Designing an antibody against an HTH iclR-type domain

The target is an HTH iclR-type domain-containing protein from unclassified Acidobacteriota, possibly just one domain of it: MARVPHYKTNVSPYRVQVLDRALAALAILANNSSDCRLAELCPALKLHKSTVHRLMMVLEQHRLVVKNPETGRYRLG

The starting antibody Fv, numbered sequentially along each chain, is: VH: EVQLQQSGPELEKPGASVKISCMASGYTFTDSVMNWVKQSNGKSLEWIGNIYPKTGRTRYNQKFKDKATLTVDKSSSTAYMQLKSLTSEDSAVYYCARWDTRGEDSDPFDYWGQGTSVTVSS VL: DIVMTQSPATLSVTPGDRVSLSCRASQSIFDSVHWYQQKSHESPRLLIKYATQTVIPSRFSGSGSGSDFTLSINSVEPEDVGVYYCQNTRGLPYTFGSGTKLEIK

Predicted starting complex, target first:
Amino acid sequence: MARVPHYKTNVSPYRVQVLDRALAALAILANNSSDCRLAELCPALKLHKSTVHRLMMVLEQHRLVVKNPETGRYRLG
Amino acid sequence: EVQLQQSGPELEKPGASVKISCMASGYTFTDSVMNWVKQSNGKSLEWIGNIYPKTGRTRYNQKFKDKATLTVDKSSSTAYMQLKSLTSEDSAVYYCARWDTRGEDSDPFDYWGQGTSVTVSS
Amino acid sequence: DIVMTQSPATLSVTPGDRVSLSCRASQSIFDSVHWYQQKSHESPRLLIKYATQTVIPSRFSGSGSGSDFTLSINSVEPEDVGVYYCQNTRGLPYTFGSGTKLEIK
């Protein structure tokens, strides 16, 4: 009898774009053996420099990344 | 305006030491890294090392770690490089060059001193 | 140490020519290469930072990424005579190429 519709549903309703971006940035830094400039992160994340800068500022505030004051490059904290 | 004023030419004998100064003006001395470069035979450029005035931390090219000593005097905004045990191979022009690390895309070696000629004679 | 190889060693050109100077790094440095001009009896002057970023509006442009980099001069003028250096800053020690001397025929 009743036809059961075949749905494709989004089973992850709690996707938070800014969190995904922050975690992707951390993953890039984790996979590199050396420090990265913002410019190196931008193409890998497909984000504008201003967006990556804001992400890195928040991550640094929580001590998840560290900016080297002598080189201006970021690494995991 | 940013300026890096180096001390004048040096004539020295083998085995002596020389101390070259680089006085910075037009910016906050402790907000940038001071680099030193050797130019041999008017052509070959070699990075000697750098010093971060805020902390006094130094980094050296391994080739120069036993030749050069980098220091700063924050009160006079002056960086120094001492070269010891001079030989004829130390005869060169020596430059200081600034790297401002405060910005996200700072200008690497954007300002250079005028150079200091060191001549080691027999 | 990352070796920066510049070619040619000397480039003789006619005013008005468009020319390209090559710089190759011995390993990938992404964009951490800078170009300097040194005229006779002068200190080096920064022209291009991070491979492509022009420091002063001019006839100079930079290109490349990874390990192969080029400095281009749109139309050479007599005042462009000098030696051009590329520099690696990806890691320590910072290293310079041996330079390309630009001269007018």
């Amino acid at each position: 009898m009743a036809r059961v519709p075949h749905y494709k549903t989004n089973v992850s309703p709690y996707r938070v774009q800014v969190l995904d971006r922050a975690l992707a940035a951390l993953a890039i830094l984790a996979n590199n053996s050396s420090d990265c400039r913002l410019a190196e992160l931008c193409p890998a994340l497909k984000l504008h420099k201003s967006t990556v800068h804001r992400l890195m500022m928040v991550l640094e505030q929580h001590r998840l990344v560290v900016k080297n004051p002598e080189t201006g490059r970021y690494r995991l904290g | 305006e940013v300026q890096l004023q180096q001390s004048g030419p040096e004539l020295e004998k083998p085995g002596a030491s020389v101390k070259i100064s680089c006085m910075a003006s037009g910016y906050t001395f402790t907000d940038s890294v001071m680099n030193w470069v050797k130019q041999s035979n008017g052509k070959s450029l070699e990075w000697i090392g750098n010093i971060y005035p805020k902390t006094g931390r130094t980094r050296y090219n391994q080739k120069f770690k036993d030749k050069a000593t980098l220091t700063v005097d924050k009160s006079s905004s002056t960086a120094y490089m001492q070269l010891k045990s001079l030989t004829s191979e130390d005869s060169a022009v020596y430059y200081c060059a600034r790297w401002d690390t405060r910005g996200e895309d700072s200008d690497p070696f954007d300002y250079w001193g005028q150079g200091t000629s060191v001549t080691v004679s027999s | 140490d990352i070796v920066m190889t510049q070619s040619p060693a000397t480039l003789s050109v006619t005013p008005g020519d468009r020319v390209s100077l090559s710089c190759r790094a011995s390993q990938s440095i992404f964009d951490s290469v800078h170009w300097y001009q040194q005229k006779s009896h002068e200190s080096p002057r920064l022209l291009i930072k991070y491979a492509t970023q022009t420091v002063i509006p001019s006839r100079f442009s930079g290109s490349g990424s990874g390990s192969d980099f080029t400095l281009s001069i749109n139309s050479v003028e007599p005042e462009d005579v000098g030696v051009y250096y590329c520099q690696n800053t990806r890691g320590l020690p910072y290293t310079f190429g041996s330079g390309t001397k630009l001269e007018i025929k």

Every structure and every effect on binding described here comes from computation rather than experiment.

Assuming the binder acquires heavy-chain Pro108 to Phe, the complex is predicted to be more stable. Neither residue at this CDR-H3 position holds a steady contact with the target, but its neighbours gain some. Heavy-chain Trp99 now hydrogen-bonds to the backbone of target Glu70, heavy-chain Ser106 rests against target Thr71, and heavy-chain Asp107 forms a salt bridge with target Arg73. Meanwhile, heavy-chain Arg59 loses its salt bridge to target Glu70, and light-chain Arg90 its hydrogen bond to target Ser34. Proline restricts the backbone, so replacing it may let the loop settle differently. This variant becomes the incumbent, the design on which further changes are made.

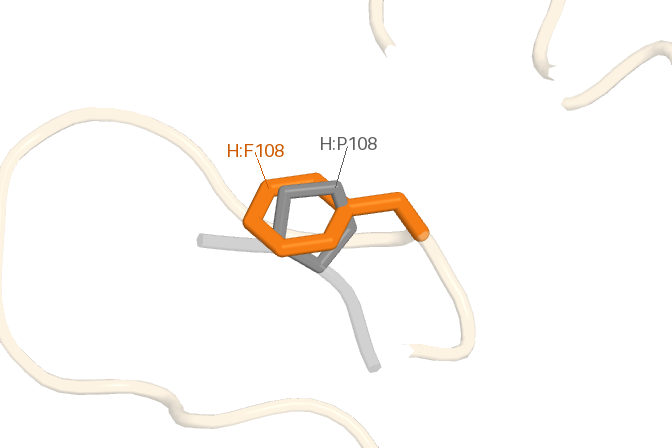
Heavy-chain Pro108 to Phe, with the old side chain gray and the new one orange; target residues, blue in close-ups, are too distant to appear here. Throughout, dashed lines are the polar contacts of just the one model drawn; the text counts only contacts that most of the models share.

In the event of heavy-chain Ser106 to Asp together with light-chain Ser32 to Leu, predicted affinity falls sharply. In the incumbent, these serines respectively lie against target Thr71 and hydrogen-bond to target Arg73. The variant cannot be placed reliably on the target. Aspartate may be repelled by nearby target Glu70, and leucine has no hydroxyl to offer, but the two effects cannot be separated.

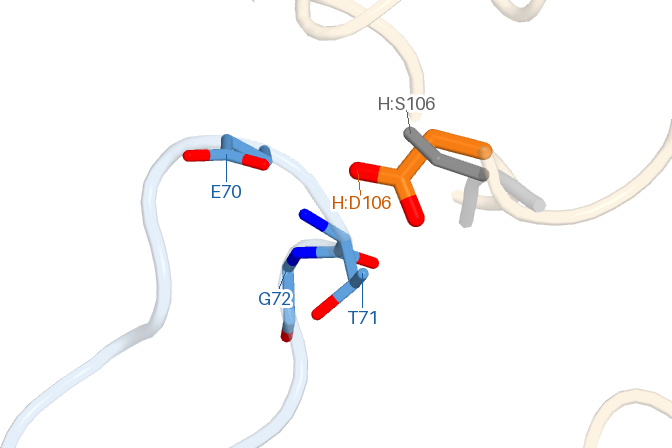
Heavy-chain Ser106 to Asp, overlaid on the earlier pose beside target Glu70, Thr71 and Gly72.

The short version for heavy-chain Thr101 to Val: likely no change in predicted binding. Both CDR-H3 side chains lie against target Glu70. Valine keeps threonine's branched shape while trading a hydroxyl for a methyl, which suggests that the hydroxyl is dispensable. The incumbent stays.

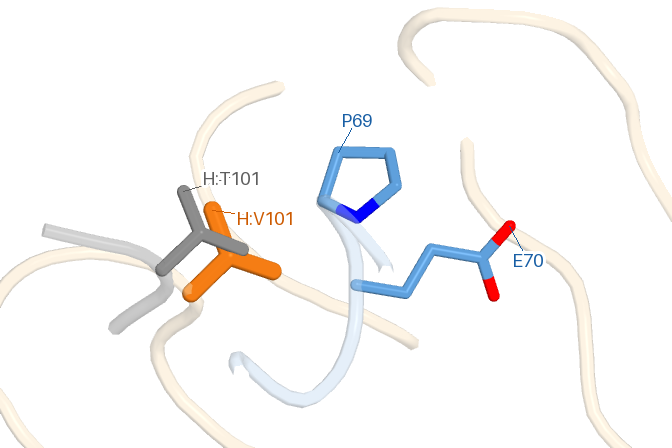
Heavy-chain Thr101 to Val, with target Pro69 and Glu70.

Here heavy-chain Thr101 to Val is examined alongside heavy-chain Asp107 to Glu. Modelled binding is enhanced by the pair. The valine still touches target Glu70. The glutamate keeps the salt bridge to target Arg73 and also fits against that residue and target Thr71, while heavy-chain Glu104 gains contact with target Lys49. Since valine alone is neutral, glutamate's longer reach probably supplies the gain. Both changes are carried forward.

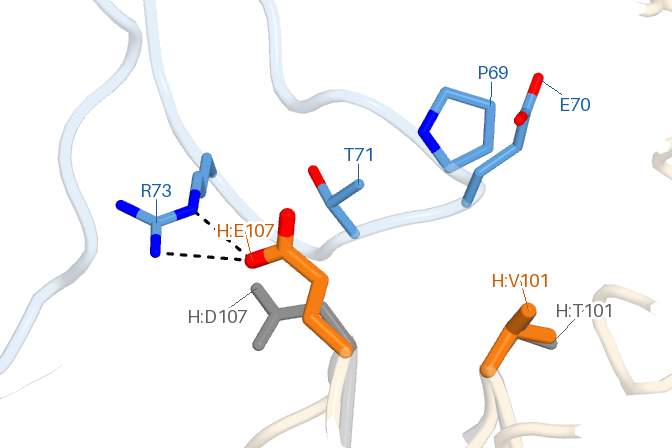
Heavy-chain Asp107 to Glu and Thr101 to Val, with target Pro69, Glu70, Thr71 and Arg73.

With heavy-chain Tyr52 to His and light-chain Phe30 to Asp, the variant's predicted grip is far looser than before. The incumbent's CDR-H2 tyrosine leans on target Glu70, and its CDR-L1 phenylalanine covers target Ala39, Glu40 and Pro43. No dependable arrangement emerges for the variant. Smaller side chains, one of them an acid near target Glu40, are a plausible cause, though neither change is isolated.

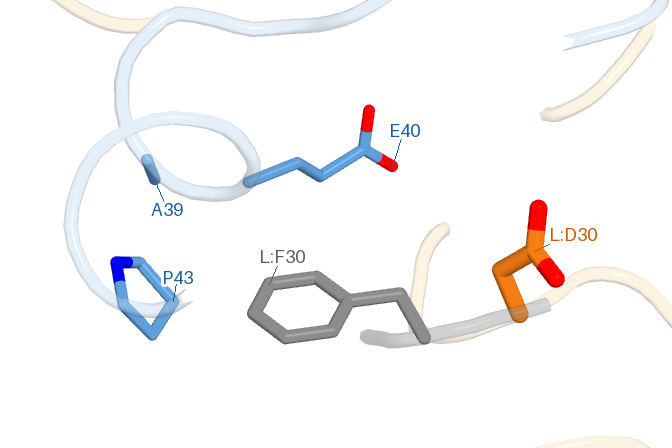
Light-chain Phe30 to Asp, with target Ala39, Glu40 and Pro43.

If the binder acquires heavy-chain Glu107 to Asp and light-chain Ser32 to Lys, the complex is expected to be much less stable. Both original residues engage target Arg73, and the new binding geometry is uncertain. Only the lysine distinguishes this sequence from the harmless valine variant seen earlier, so it appears responsible for the collapse, perhaps by bringing a long, positive side chain up against an arginine.

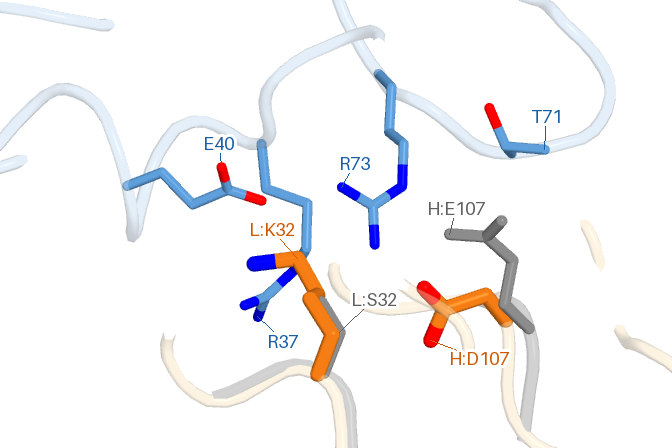
Light-chain Ser32 to Lys and heavy-chain Glu107 to Asp, overlaid on the earlier pose with target Arg37, Glu40, Thr71 and Arg73.

In the event of light-chain Gly91 to Asn, affinity is predicted to increase. The CDR-L3 glycine has no steady contact, and asparagine only grazes target Ser34. Next door, however, light-chain Arg90 regains its hydrogen bond to target Ser34 and uses its backbone to make another to target Arg73. That target arginine loses its hydrogen bond with light-chain Ser32 and its packing with heavy-chain Glu107, though the salt bridge remains. The benefit seems indirect, possibly because replacing a flexible glycine steadies the loop. This variant is the new incumbent.

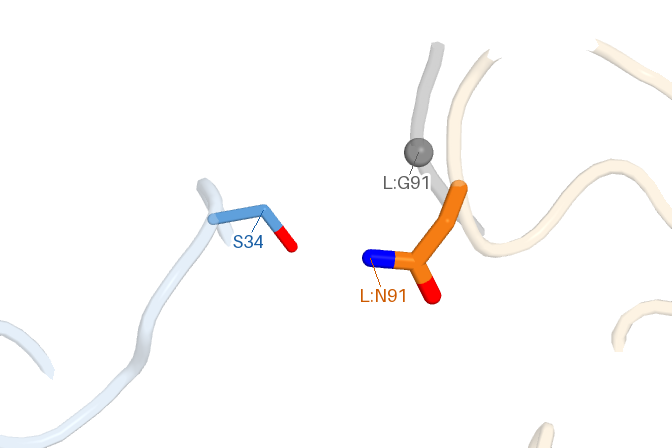
Light-chain Gly91 to Asn, with target Ser34.

The short version for light-chain Arg90 to Tyr with light-chain Asn91 to His: worse predicted binding. Tyrosine hydrogen-bonds to target Asn32 and Ser34, but gives up arginine's salt bridge to target Glu40 and its hydrogen bonds to target Asp35 and Arg73. Histidine merely brushes target Ser33 and Ser34. The lost charge pair may matter, although either change could contribute.

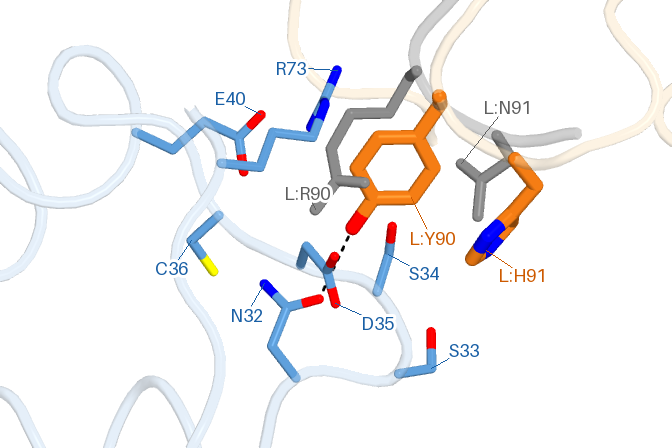
Light-chain Arg90 to Tyr and Asn91 to His, with target Asn32 through Cys36, Glu40 and Arg73.

Here light-chain Tyr50 to Arg is examined. Computed binding is diminished by it. Both CDR-L2 residues lie against target Arg37, but arginine brings a like charge. Target Arg37 also switches salt-bridge partners, from light-chain Asp31 to heavy-chain Glu107. The added charge probably upsets an arrangement that the neutral ring accommodates.

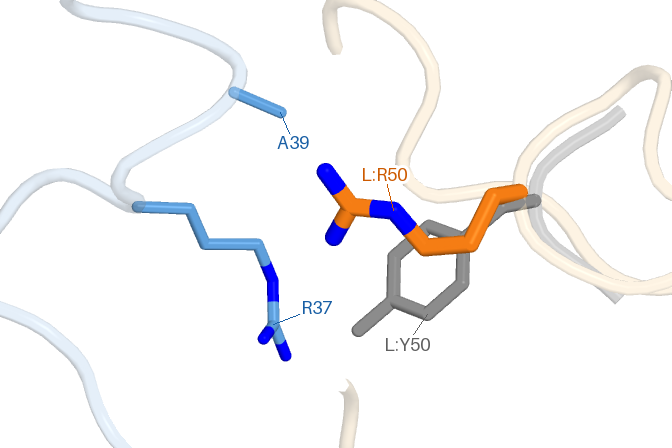
Light-chain Tyr50 to Arg, with target Arg37 and Ala39.

With heavy-chain Glu104 to Ser and heavy-chain Ser106 to Ala, the modelled grip is about as tight as before. Alanine preserves the contact with target Thr71, apparently needing no hydroxyl. The new serine scarcely reaches target Lys49, so a salt bridge disappears at no evident net cost, perhaps because water competes well for those charges. The incumbent is retained.

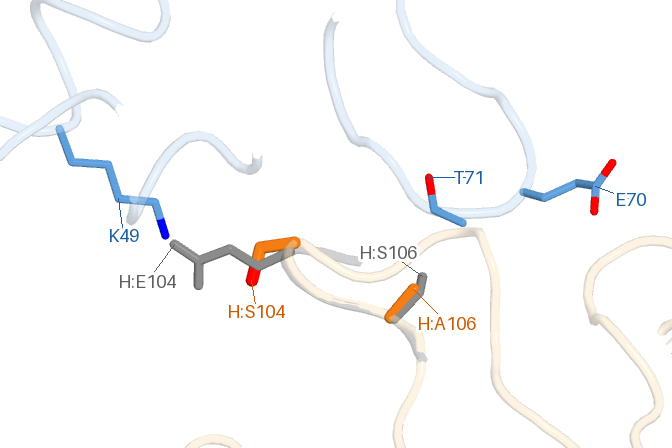
Heavy-chain Ser106 to Ala and Glu104 to Ser, with target Lys49, Glu70 and Thr71.

Assuming the binder acquires heavy-chain Val101 to Glu and heavy-chain Glu107 to Tyr, the predicted complex is far less stable. Its structure is too uncertain to assign contacts. One change puts an acid where valine meets target Glu70, and the other removes the acid paired with target Arg73. Either could spoil the match of charges.

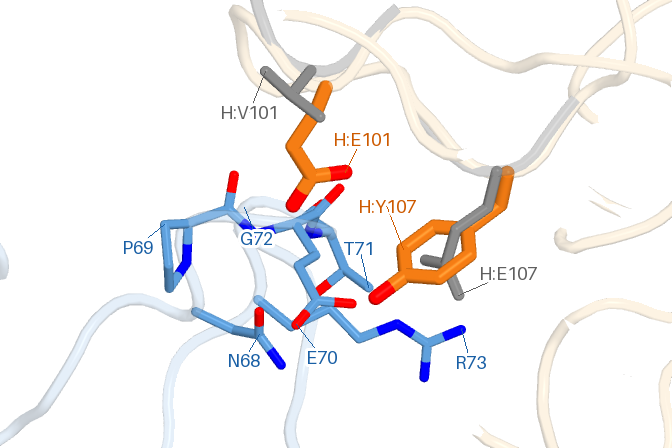
Heavy-chain Glu107 to Tyr and Val101 to Glu, overlaid on the earlier pose with target Asn68 through Arg73.

In the event of heavy-chain Trp99 to Gly, affinity is expected to drop steeply. Glycine loses tryptophan's hydrogen bond to the backbone of target Glu70 and makes no lasting contact of its own. Farther away, the backbone hydrogen bonds from light-chain Thr89 and Arg90 to target Arg73 vanish too. The large ring therefore seems to support the surrounding interface.

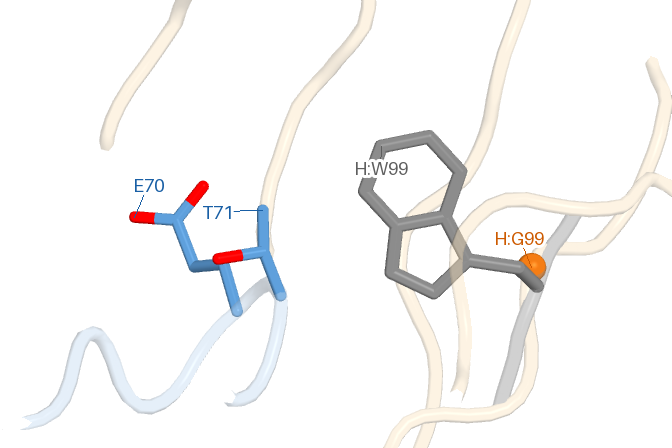
Heavy-chain Trp99 to Gly, with target Glu70 and Thr71.

The short version for heavy-chain Val33 to His with light-chain Thr89 to Gln: much worse predicted binding. The CDR-H1 histidine still touches target Glu70, and the glutamine keeps the backbone hydrogen bond to target Arg73. Yet heavy-chain Trp99 and Val101 both lose their hold on target Glu70, and light-chain Asp31 ends up near the like charge of target Glu40. One or both larger side chains may be crowding their neighbours.

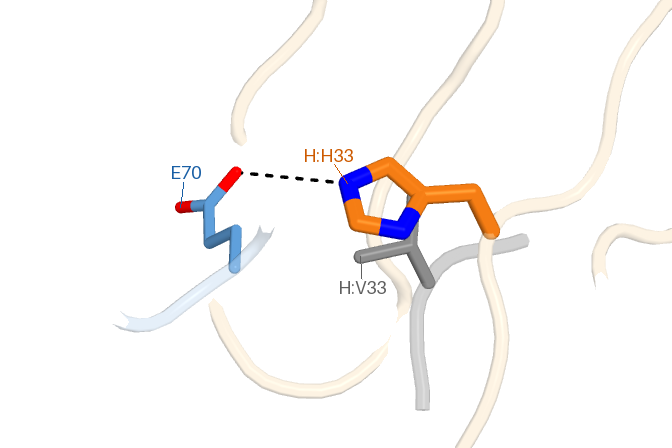
Heavy-chain Val33 to His, with target Glu70.

Here heavy-chain Trp99 to Lys is examined with light-chain Tyr50 to Glu. Predicted binding is greatly diminished. The original rings meet target Glu70 and Arg37 respectively, so each replacement offers an opposite charge, yet no convincing bound arrangement results. Charge pairing alone apparently cannot replace what the two rings provide.

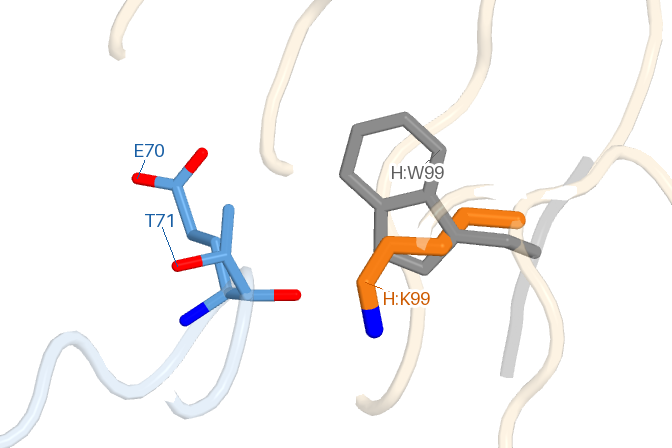
Heavy-chain Trp99 to Lys, overlaid on the earlier pose with target Glu70 and Thr71.

With heavy-chain Trp99 to Lys alone, the variant's computed grip is looser than the incumbent's. Lysine keeps the hydrogen bond to the backbone of target Glu70, which may explain why it fares better than glycine. Light-chain Thr89 and Arg90 again lose their backbone bonds to target Arg73, suggesting that tryptophan's shape also counts. The milder loss implies that light-chain Glu50 adds harm in the preceding pair.

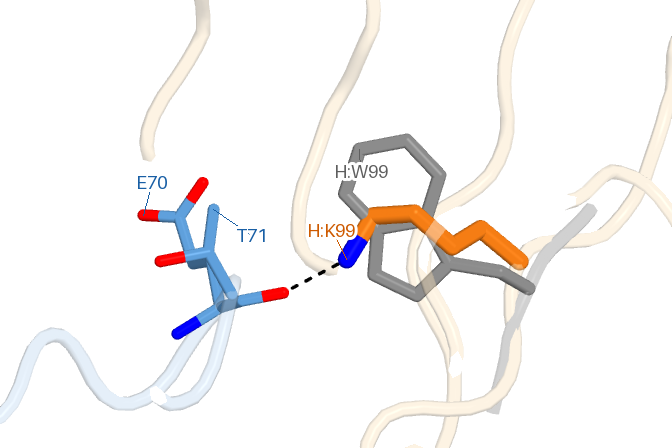
Heavy-chain Trp99 to Lys, with target Glu70 and Thr71.

Assuming the binder acquires light-chain Phe30 to Ile, the complex is predicted to be about as stable as before. Both side chains rest on target Glu40, although light-chain Asp31 now sits near that acid. A branched hydrophobic group seems to serve as well as a ring. The incumbent stands.

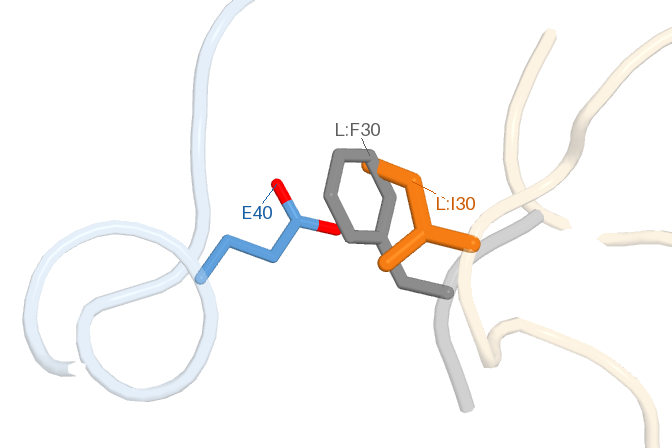
Light-chain Phe30 to Ile, with target Glu40.

The best design carries heavy-chain Thr101 to Val, Asp107 to Glu and Pro108 to Phe, plus light-chain Gly91 to Asn, and is predicted to bind far better than the start. Its sequence is: VH: EVQLQQSGPELEKPGASVKISCMASGYTFTDSVMNWVKQSNGKSLEWIGNIYPKTGRTRYNQKFKDKATLTVDKSSSTAYMQLKSLTSEDSAVYYCARWDVRGEDSEFFDYWGQGTSVTVSS VL: DIVMTQSPATLSVTPGDRVSLSCRASQSIFDSVHWYQQKSHESPRLLIKYATQTVIPSRFSGSGSGSDFTLSINSVEPEDVGVYYCQNTRNLPYTFGSGTKLEIK

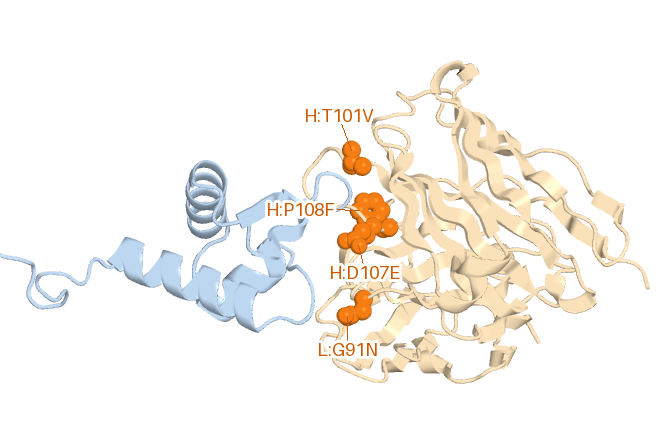
The whole final complex, with the target pale blue, the binder pale orange and side chains that differ from the start as orange spheres.

The predictions favor a binder that surrounds target Glu70 and Thr71 while pairing with the charges of target Arg73, Arg37 and Glu40. On the heavy chain, that means tryptophan at 99 for bulk and a hydrogen bond, compact neutral residues at 33 and 101, a retained Tyr52, and glutamate at 107 to reach target Arg73. On the light chain, it means a neutral ring at 50 against target Arg37, which light-chain Asp31 and heavy-chain Asp105 also engage, and probably light-chain Arg90 opposite target Glu40. Heavy-chain Phe108 and light-chain Asn91 help with little or no direct contact, presumably by shaping their loops.

Heavy-chain positions 104 and 106 appear more forgiving, and light-chain position 30 accepts another hydrophobic residue. The predictions argue against positive charge at light-chain positions 32 and 50, and against replacing heavy-chain Trp99. On the weaker evidence of paired changes, they also discourage new acids beside target Glu70 or Glu40, and extra bulk at heavy-chain position 33 or light-chain positions 32 and 89.